The target is a bacterial single-stranded DNA-binding protein: MLNITATGNLVADPEQNTVQTSQGNLEVTKMRLLVNKKKGQEEIVTALDCSIWGNKGNPAMAYLKKGDQVTIAGAGNINTFTKQNGEAGASIEVNVQEYSLPPKPKEVNWQSSPRVPETNELPF

The starting binder is a nanobody: QVQLQESGGGLVQAGGSLRLSCVASGRISGSDLMVWFRQAPGKERKFVAAIVWEETFYAESVKGRFTISRDNAKNTVHLQMNSLKPEDTAVYYCHSFFMSDFKDYWGKGTQVTVSS

Co-folded model of the target and the binder:
């Protein structure tokens, strides 16, 4: 089992779609996180492709925007491929189980970061 | 745009086995949802099995007899069907939801016929 915990910034607003299951429609939320790390004088940027299944992605849709800082935790996978220029490429994929939200904006009076469900069972 | 092509259907006697394959024209990864559905004549399309990440899901009617698996290196999803029964007779459809383009796709289906 590969588990990933990371803090980074969103490349774009989260996106959500629905998929049909044996029990009806299920939401899936997609977001891409950039994690910056310094190594000497260089900055290393790692991209994480995050998926949030079910209703627990709804707070991300409601409260997260491009540039927001997010901490995520979940099961990870590395997807390898060949780029169009012939070089090897890889993406880090995360099945998100928990995530945090940034502090509330001054202009909007909304609740602090909601808690995600403790179970990760899919309703198939 | 991704295309899905099923194969491996056919005629088999009750108690026999078949292995269905679904080949995708695009890359499959662990984050992608891959599903088998089936539709018997005059009936609604029914869920059979699904795989996403490291989790597999089965309809109760096939649990213990069918096994879904994924070979991402070959962009292929399989359905191993053992101990086949006449009620398993249907057109089997491959269905996928790809995280890369955030869209779902359907194959054209493959006929499975189980004779008594």
């Amino acid at each position: 089992m590969l588990n990933i915990t990371a803090t980074g910034n969103l490349v774009a607003d989260p996106e959500q779609n629905t998929v049909q299951t044996s029990q009806g429609n299920l939401e899936v939320t997609k977001m891409r996180l950039l994690v910056n790390k310094k190594k000497g004088q260089e900055e290393i940027v790692t991209a994480l492709d995050c998926s949030i299944w079910g209703n627990k992605g709804n707070p991300a849709m409601a409260y997260l925007k491009k540039g927001d800082q997010v901490t995520i935790a979940g099961a990870g996978n590395i997807n390898t491929f060949t780029k169009q220029n012939g070089e090897a490429g890889a993406s880090i994929e995360v099945n998100v189980q928990e995530y945090s939200l940034p502090p509330k904006p001054k202009e909007v009076n909304w609740q602090s970061s909601p808690r995600v469900p403790e179970t990760n069972e899919l309703p198939f | 745009q991704v295309q899905l092509q099923e194969s491996g259907g056919g005629l088999v006697q009750a108690g026999g086995s078949l292995r269905l394959s679904c080949v995708a024209s695009g890359r499959i990864s662990g984050s992608d949802l891959m599903v088998w559905f089936r539709q018997a004549p005059g009936k609604e399309r029914k869920f059979v099995a699904a795989i996403v990440w490291e989790e597999t899901f089965y309809a109760e009617s096939v649990k213990g007899r069918f096994t879904i698996s994924r070979d991402n290196a070959k962009n292929t999803v399989h359905l191993q069907m053992n101990s086949l029964k006449p009620e398993d007779t249907a057109v089997y459809y491959c269905h996928s939801f790809f995280m890369s383009d955030f869209k779902d796709y359907w194959g054209k289906g493959t006929q499975v016929t189980v004779s008594s």

We number residues sequentially along each chain, without an antibody numbering scheme. Every structure and binding change here is a computational prediction, not an observation.

The site is mostly strand surface. The binder's CDR1 meets target Asn79, Thr80, Phe81 and Glu93, while CDR3 lies across Glu15 to Asn17, Val19, Val28 and Lys30. CDR2 reaches Asn77, the strand from Glu93 to Asn95, and Leu122 and Phe124 in the target's tail. Each design makes one substitution in the best binder so far, which we call the parent.

## Design 1: Arg27Tyr

Provided Arg27Tyr is present, the binder's hold on the target is predicted to loosen sharply. In the parent, this CDR1 arginine hydrogen-bonds to the backbone of target Thr80 and rests against Phe81. The variant has no reliable placement, but a rigid ring probably cannot follow the path of arginine's flexible chain.

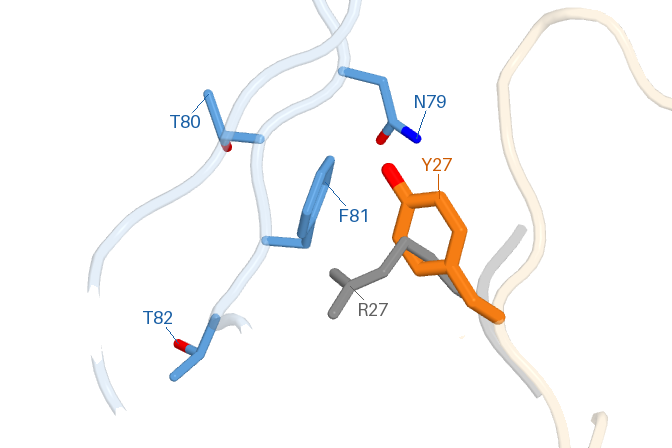
Arg27Tyr is laid onto the parent's pose near target Thr80 and Phe81, with the old side chain gray, the new one orange and target residues blue. Only one of the repeated predictions is pictured each time, with dashes for its possible hydrogen bonds; only those that persist from model to model count as bonds in the text.

## Design 2: Ser29Gln

Introducing Ser29Gln is expected to lower binding greatly. Binder Ser29, also in CDR1, sits against target Asn79 and hydrogen-bonds to Glu93. Glutamine can donate hydrogen bonds too, but its amide may reach too far for this spacing. Its actual position is uncertain.

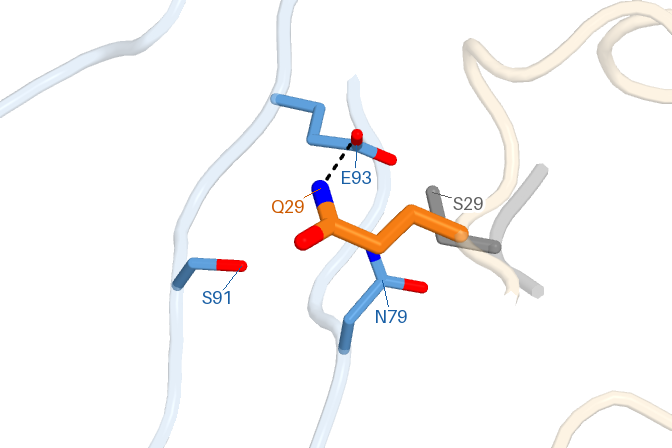
Ser29Gln is shown with target Asn79, Ser91 and Glu93.

## Design 3: Trp53Lys

In terms of predicted binding, Trp53Lys is a long step backward from the parent. The binder's CDR2 tryptophan covers target Asn77, Glu93, Val94 and Asn95. You might expect lysine to pair with Glu93, yet no dependable arrangement emerges. A thin chain is probably a poor replacement for a broad ring.

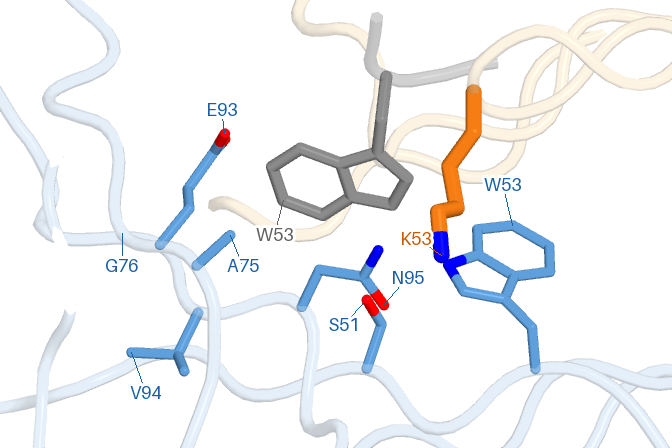
Binder Trp53Lys appears with target residues including Glu93, Val94 and Asn95.

## Design 4: Met99Gln

The Met99Gln variant is thought to leave this binder far less able to bind. In CDR3, Met99 nestles against target Val28, Lys30 and Ser51, and its backbone hydrogen-bonds to Lys30. We cannot place the variant with confidence. Glutamine is similar in length, so the likely cost is a polar amide in a spot that suits a greasy side chain.

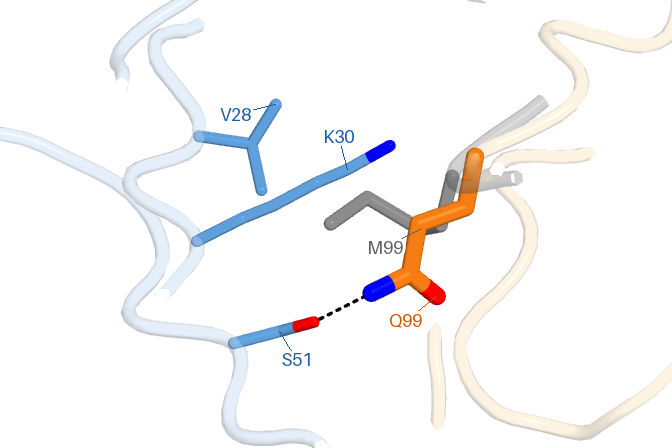
Met99Gln is drawn with target Val28, Lys30 and Ser51.

## Design 5: Ser31Thr

In the Ser31Thr variant, the modelled bond with the target is much weaker than in the parent. Binder Ser31 is CDR1's other hydrogen-bonding partner for target Glu93. Threonine keeps the hydroxyl, but its added methyl may crowd the site or turn that hydroxyl away. The variant's geometry is too uncertain to tell us which.

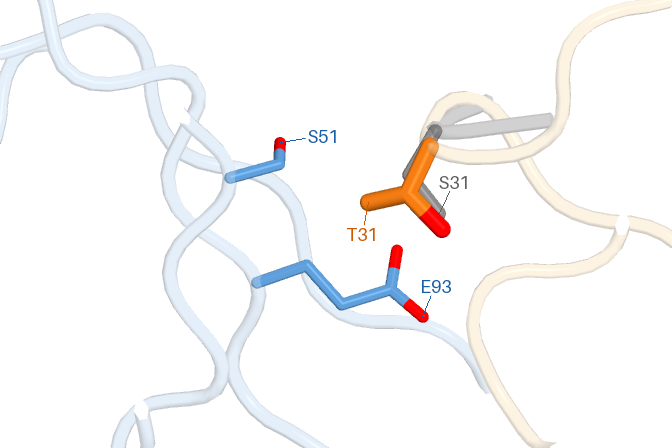
Ser31Thr is shown beside target Ser51 and Glu93.

## Design 6: Ala50Val

On the matter of Ala50Val, predicted binding suffers badly. The binder's CDR2 alanine touches target Phe124, a ring also met by binder Leu33, Phe47 and Phe57. No trustworthy complex comes out for valine, whose branches plausibly take up room that the ring needs.

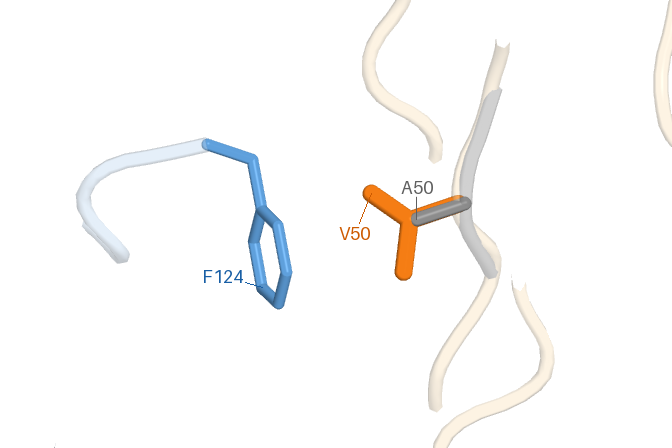
Ala50Val is laid onto the parent's pose next to target Phe124.

## Design 7: Phe102Leu

Provided Phe102Leu is present, we expect a much looser hold on the target. This CDR3 phenylalanine spans target Glu15, Gln16, Asn17, Val28 and Lys30, and its backbone hydrogen-bonds to Asn17. The variant's contacts are unresolved. Leucine remains hydrophobic, which suggests that the ring's size and flatness matter.

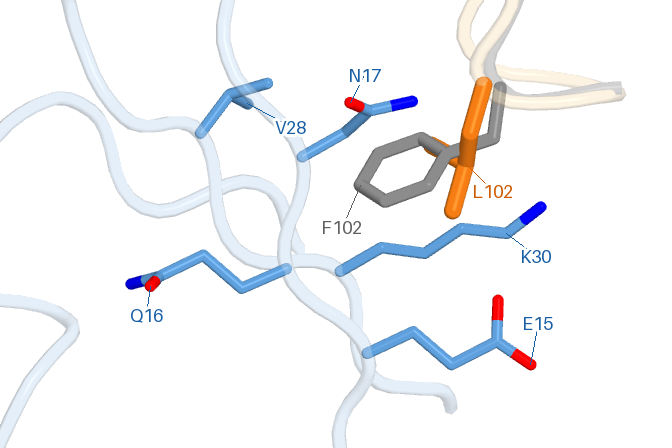
Phe102Leu is overlaid on the parent's pose with target Glu15, Gln16, Asn17, Val28 and Lys30.

## Design 8: Arg27Gly

Introducing Arg27Gly is predicted to lower binding, though less severely than tyrosine does. Glycine has no side chain to offer target Thr80 or Phe81, and the complex is again poorly defined. Perhaps leaving this space empty costs less than filling it with the wrong shape.

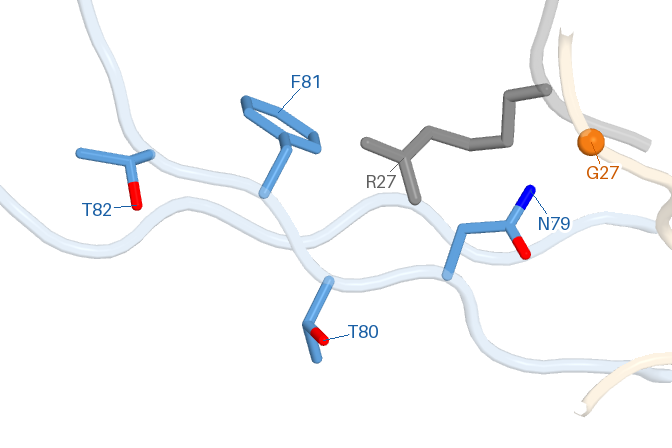
Arg27Gly is shown with target Asn79, Thr80, Phe81 and Thr82.

## Design 9: Trp53Asp

In terms of computed binding, Trp53Asp falls far behind the parent. Aspartate gives up the binder's broad cover of target Asn77 and Glu93 to Asn95, and may repel Glu93, though we have no firm structure. Since both charges fare badly here, the lost ring is the likeliest common cause.

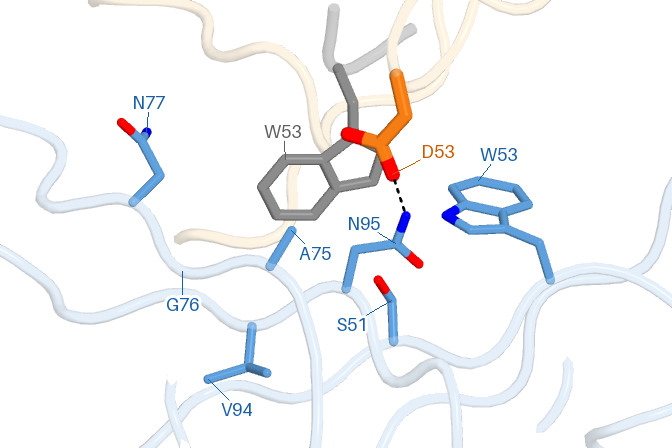
Binder Trp53Asp appears with target residues including Asn77, Val94 and Asn95.

## Design 10: Ser29Tyr

The Ser29Tyr variant is expected to leave the binder much less able to bind, and it settles into no clear position. Tyrosine has a hydroxyl, but carries it at the far end of a ring. Like glutamine, it seems too long for serine's place by target Asn79 and Glu93.

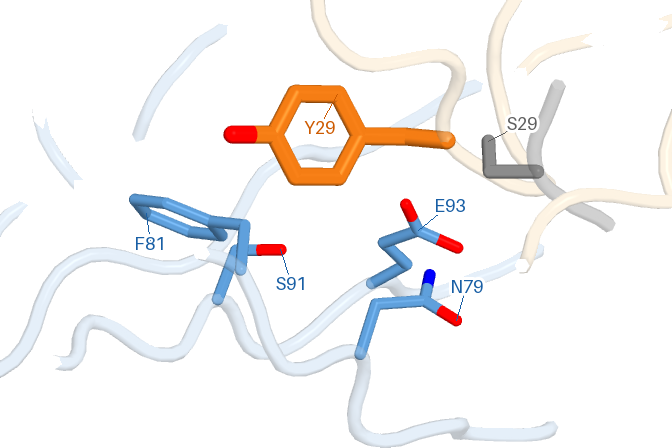
Ser29Tyr is drawn with target Asn79, Phe81, Ser91 and Glu93.

## Design 11: Leu33Thr

In the Leu33Thr variant, predicted binding is far weaker than in the parent. This CDR1 leucine lies against a hydrophobic cluster on the target, made of Val19, Trp53 and Phe124. The new contacts are unknown, but a shorter, more polar threonine probably leaves the cluster poorly filled.

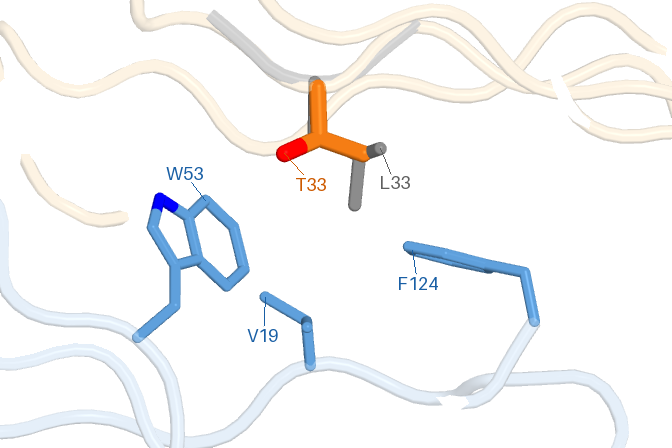
Leu33Thr is laid onto the parent's pose among target Val19, Trp53 and Phe124.

## Design 12: Leu33Tyr

With Leu33Tyr, modelled binding suffers heavily, and no credible arrangement appears. Tyrosine may overfill the space among target Val19, Trp53 and Phe124. Both replacements also bring a hydroxyl, so we cannot separate size from polarity as the cause.

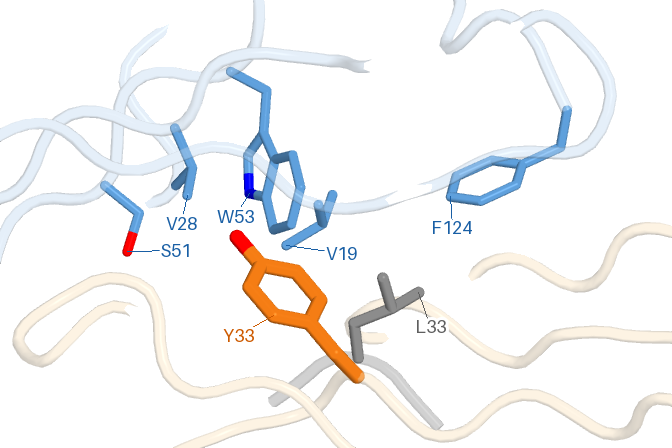
Leu33Tyr is overlaid on the parent's pose with target residues including Val19, Trp53 and Phe124.

## Design 13: Arg27Trp

Provided Arg27Trp is present, the binder's computed hold loosens greatly. Tryptophan could in principle stack with target Phe81, but the variant cannot be positioned reliably. Together with tyrosine, it suggests that bulky rings fit poorly where arginine reaches toward the backbone of target Thr80.

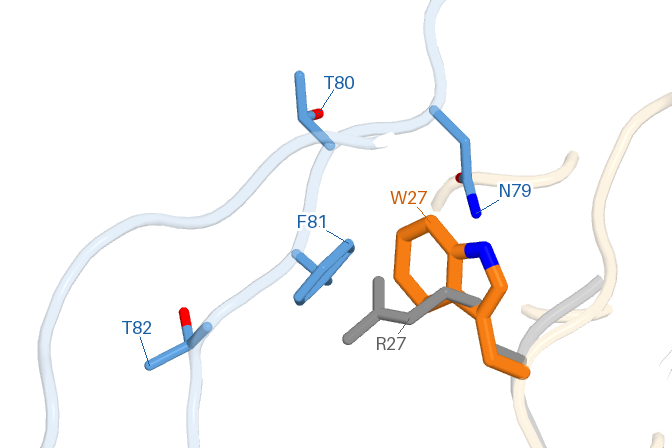
Arg27Trp is laid onto the parent's pose near target Thr80 and Phe81.

## Design 14: Ser29Gly

Introducing Ser29Gly is predicted to reduce binding steeply, leaving the binder's placement in doubt. Glycine cannot crowd target Asn79, but it has no hydroxyl for Glu93 and may slacken the loop. Taking all three replacements together, this position seems to need both small size and a hydrogen-bond donor.

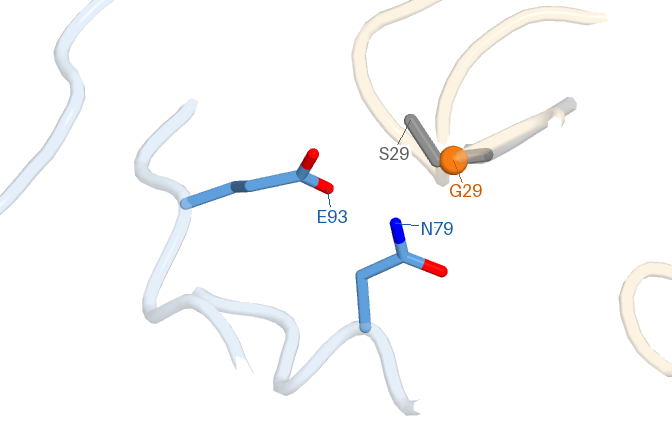
Ser29Gly is shown with target Asn79 and Glu93.

## Design 15: Gly30Glu

In terms of predicted binding, Gly30Glu is an improvement over the parent. This CDR1 glycine only grazes target Asn77 and Glu93, whereas glutamate lies against Asn77. Elsewhere, binder Trp53 gains contact with target Gly76, and binder Ser100 loses its backbone hydrogen bond to target Lys30.

The benefit may come from the added contact or from a stiffer loop, since glycine allows unusual backbone freedom. Charge is not an obvious explanation, with acidic Glu93 so close. This design becomes the parent.

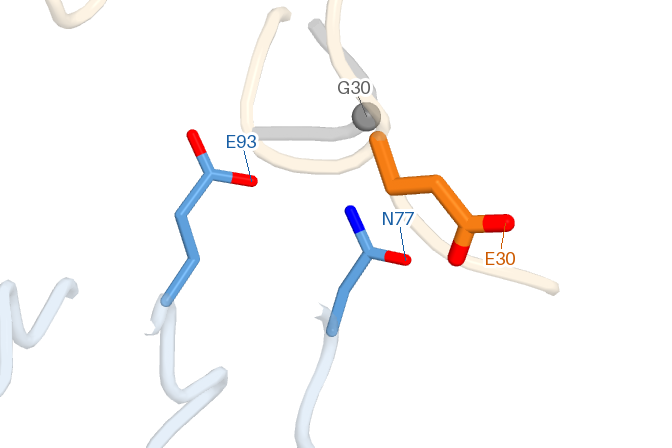
Gly30Glu is drawn with target Asn77 and Glu93.

## Design 16: Asp104Glu

The Asp104Glu variant is thought to leave the binder better able to bind. In CDR3, the aspartate makes no lasting contact with the target, while the longer glutamate just brushes Thr18, Val19 and Gln20.

Binder His95 now meets target Val19, and binder Phe47 exchanges its packing against target Ser22 for a backbone hydrogen bond. Meanwhile, binder Arg27 loses its hydrogen bond to target Thr80, and binder Met99 its backbone bond to Lys30. These trades suggest that the binder reseats a little, but they do not clearly explain the gain. The parent now carries Gly30Glu + Asp104Glu.

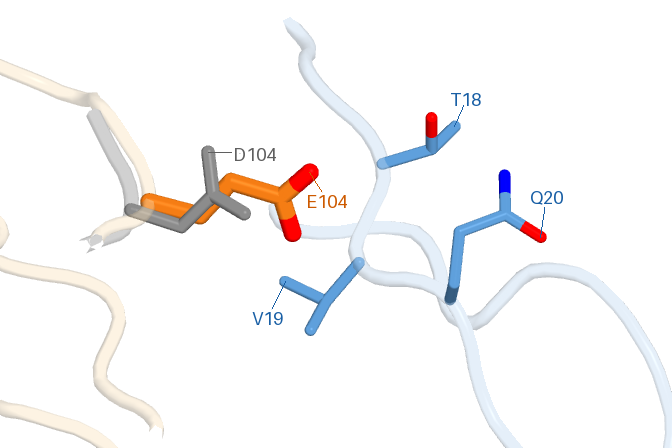
Asp104Glu is shown beside target Thr18, Val19 and Gln20.

## Design 17: Arg27Tyr

In the Arg27Tyr variant of this new parent, the modelled bond with the target is weaker. Arginine rests against target Phe81, but tyrosine only skims Phe81 and Thr82, and binder Phe47 loses its hydrogen bond to target Ser22. The Thr80 bond is already absent from this parent, so arginine's advantage probably includes its fit against Phe81. We keep the arginine.

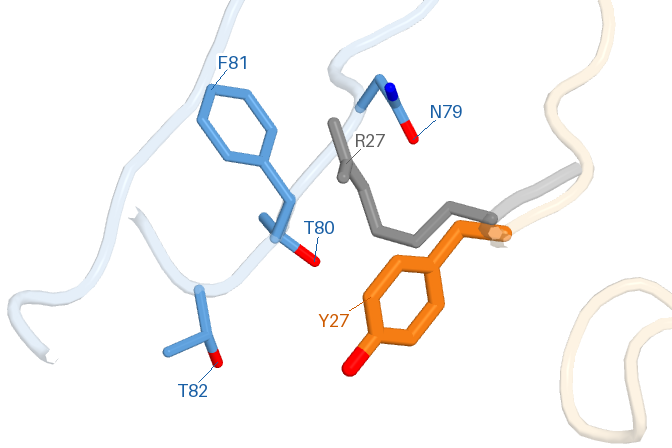
Arg27Tyr appears with target Asn79, Thr80, Phe81 and Thr82.

## Design 18: Phe57Trp

On the matter of Phe57Trp, predicted binding suffers. In the parent, this CDR2 phenylalanine contacts target Asn120, Leu122 and Phe124. Tryptophan keeps Leu122 and Phe124 but loses Asn120. Binder Phe47 also loses its bond to target Ser22, and binder His95 its contact with Val19. The larger ring may nudge the binder off its seat, and the parent stands.

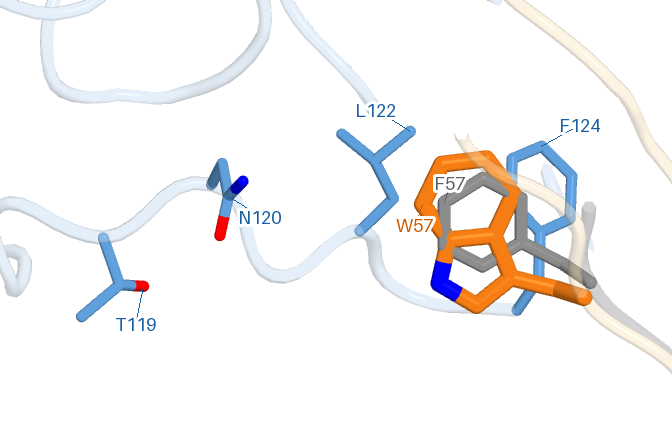
Phe57Trp is drawn with target Thr119, Asn120, Leu122 and Phe124.

## The binder and its target

The best design is Gly30Glu + Asp104Glu: QVQLQESGGGLVQAGGSLRLSCVASGRISESDLMVWFRQAPGKERKFVAAIVWEETFYAESVKGRFTISRDNAKNTVHLQMNSLKPEDTAVYYCHSFFMSDFKEYWGKGTQVTVSS

It is predicted to bind far better than the starting nanobody, with moderate confidence in the modelled interface.

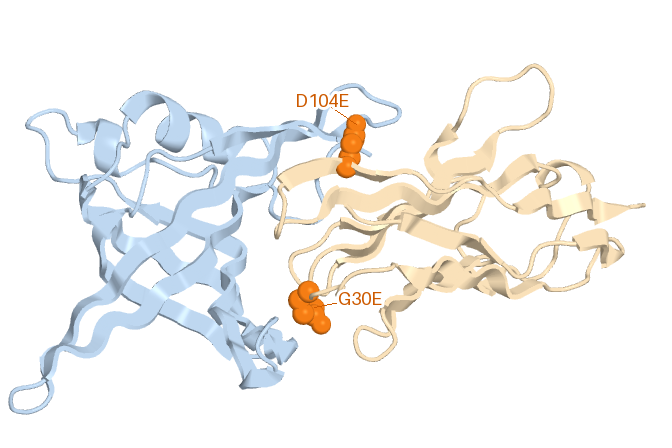
The final complex shows the target in pale blue and the binder in pale orange, with the Gly30Glu + Asp104Glu side chains as orange spheres.

So what does this target want? The predictions favor broad aromatic faces over its strands, with binder Trp53 across target Glu93 to Asn95 and binder Phe102 across Glu15 to Asn17. They favor closely fitted nonpolar side chains at binder Leu33, Ala50, Phe57 and Met99, facing a surface that includes target Val19, Val28, Trp53 and Phe124. Binder Phe47 and Phe97 also pack there, but are untested.

In CDR1, they favor small hydroxyls at Ser29 and Ser31 to bond with target Glu93, and a long, flexible Arg27 against target Phe81. The predicted gains come from glutamates at binder positions 30 and 104, where the original residues have little or no contact.

They argue against charges at binder position 53, polar replacements at 33 and 99, rings or glycine at 27 and 29, a smaller side chain at 102, and extra bulk at 31, 50 and 57. Many of these reasons are inferred from the parent's structure alone, but the predictions consistently favor preserving the established contacts and building outward from their edges.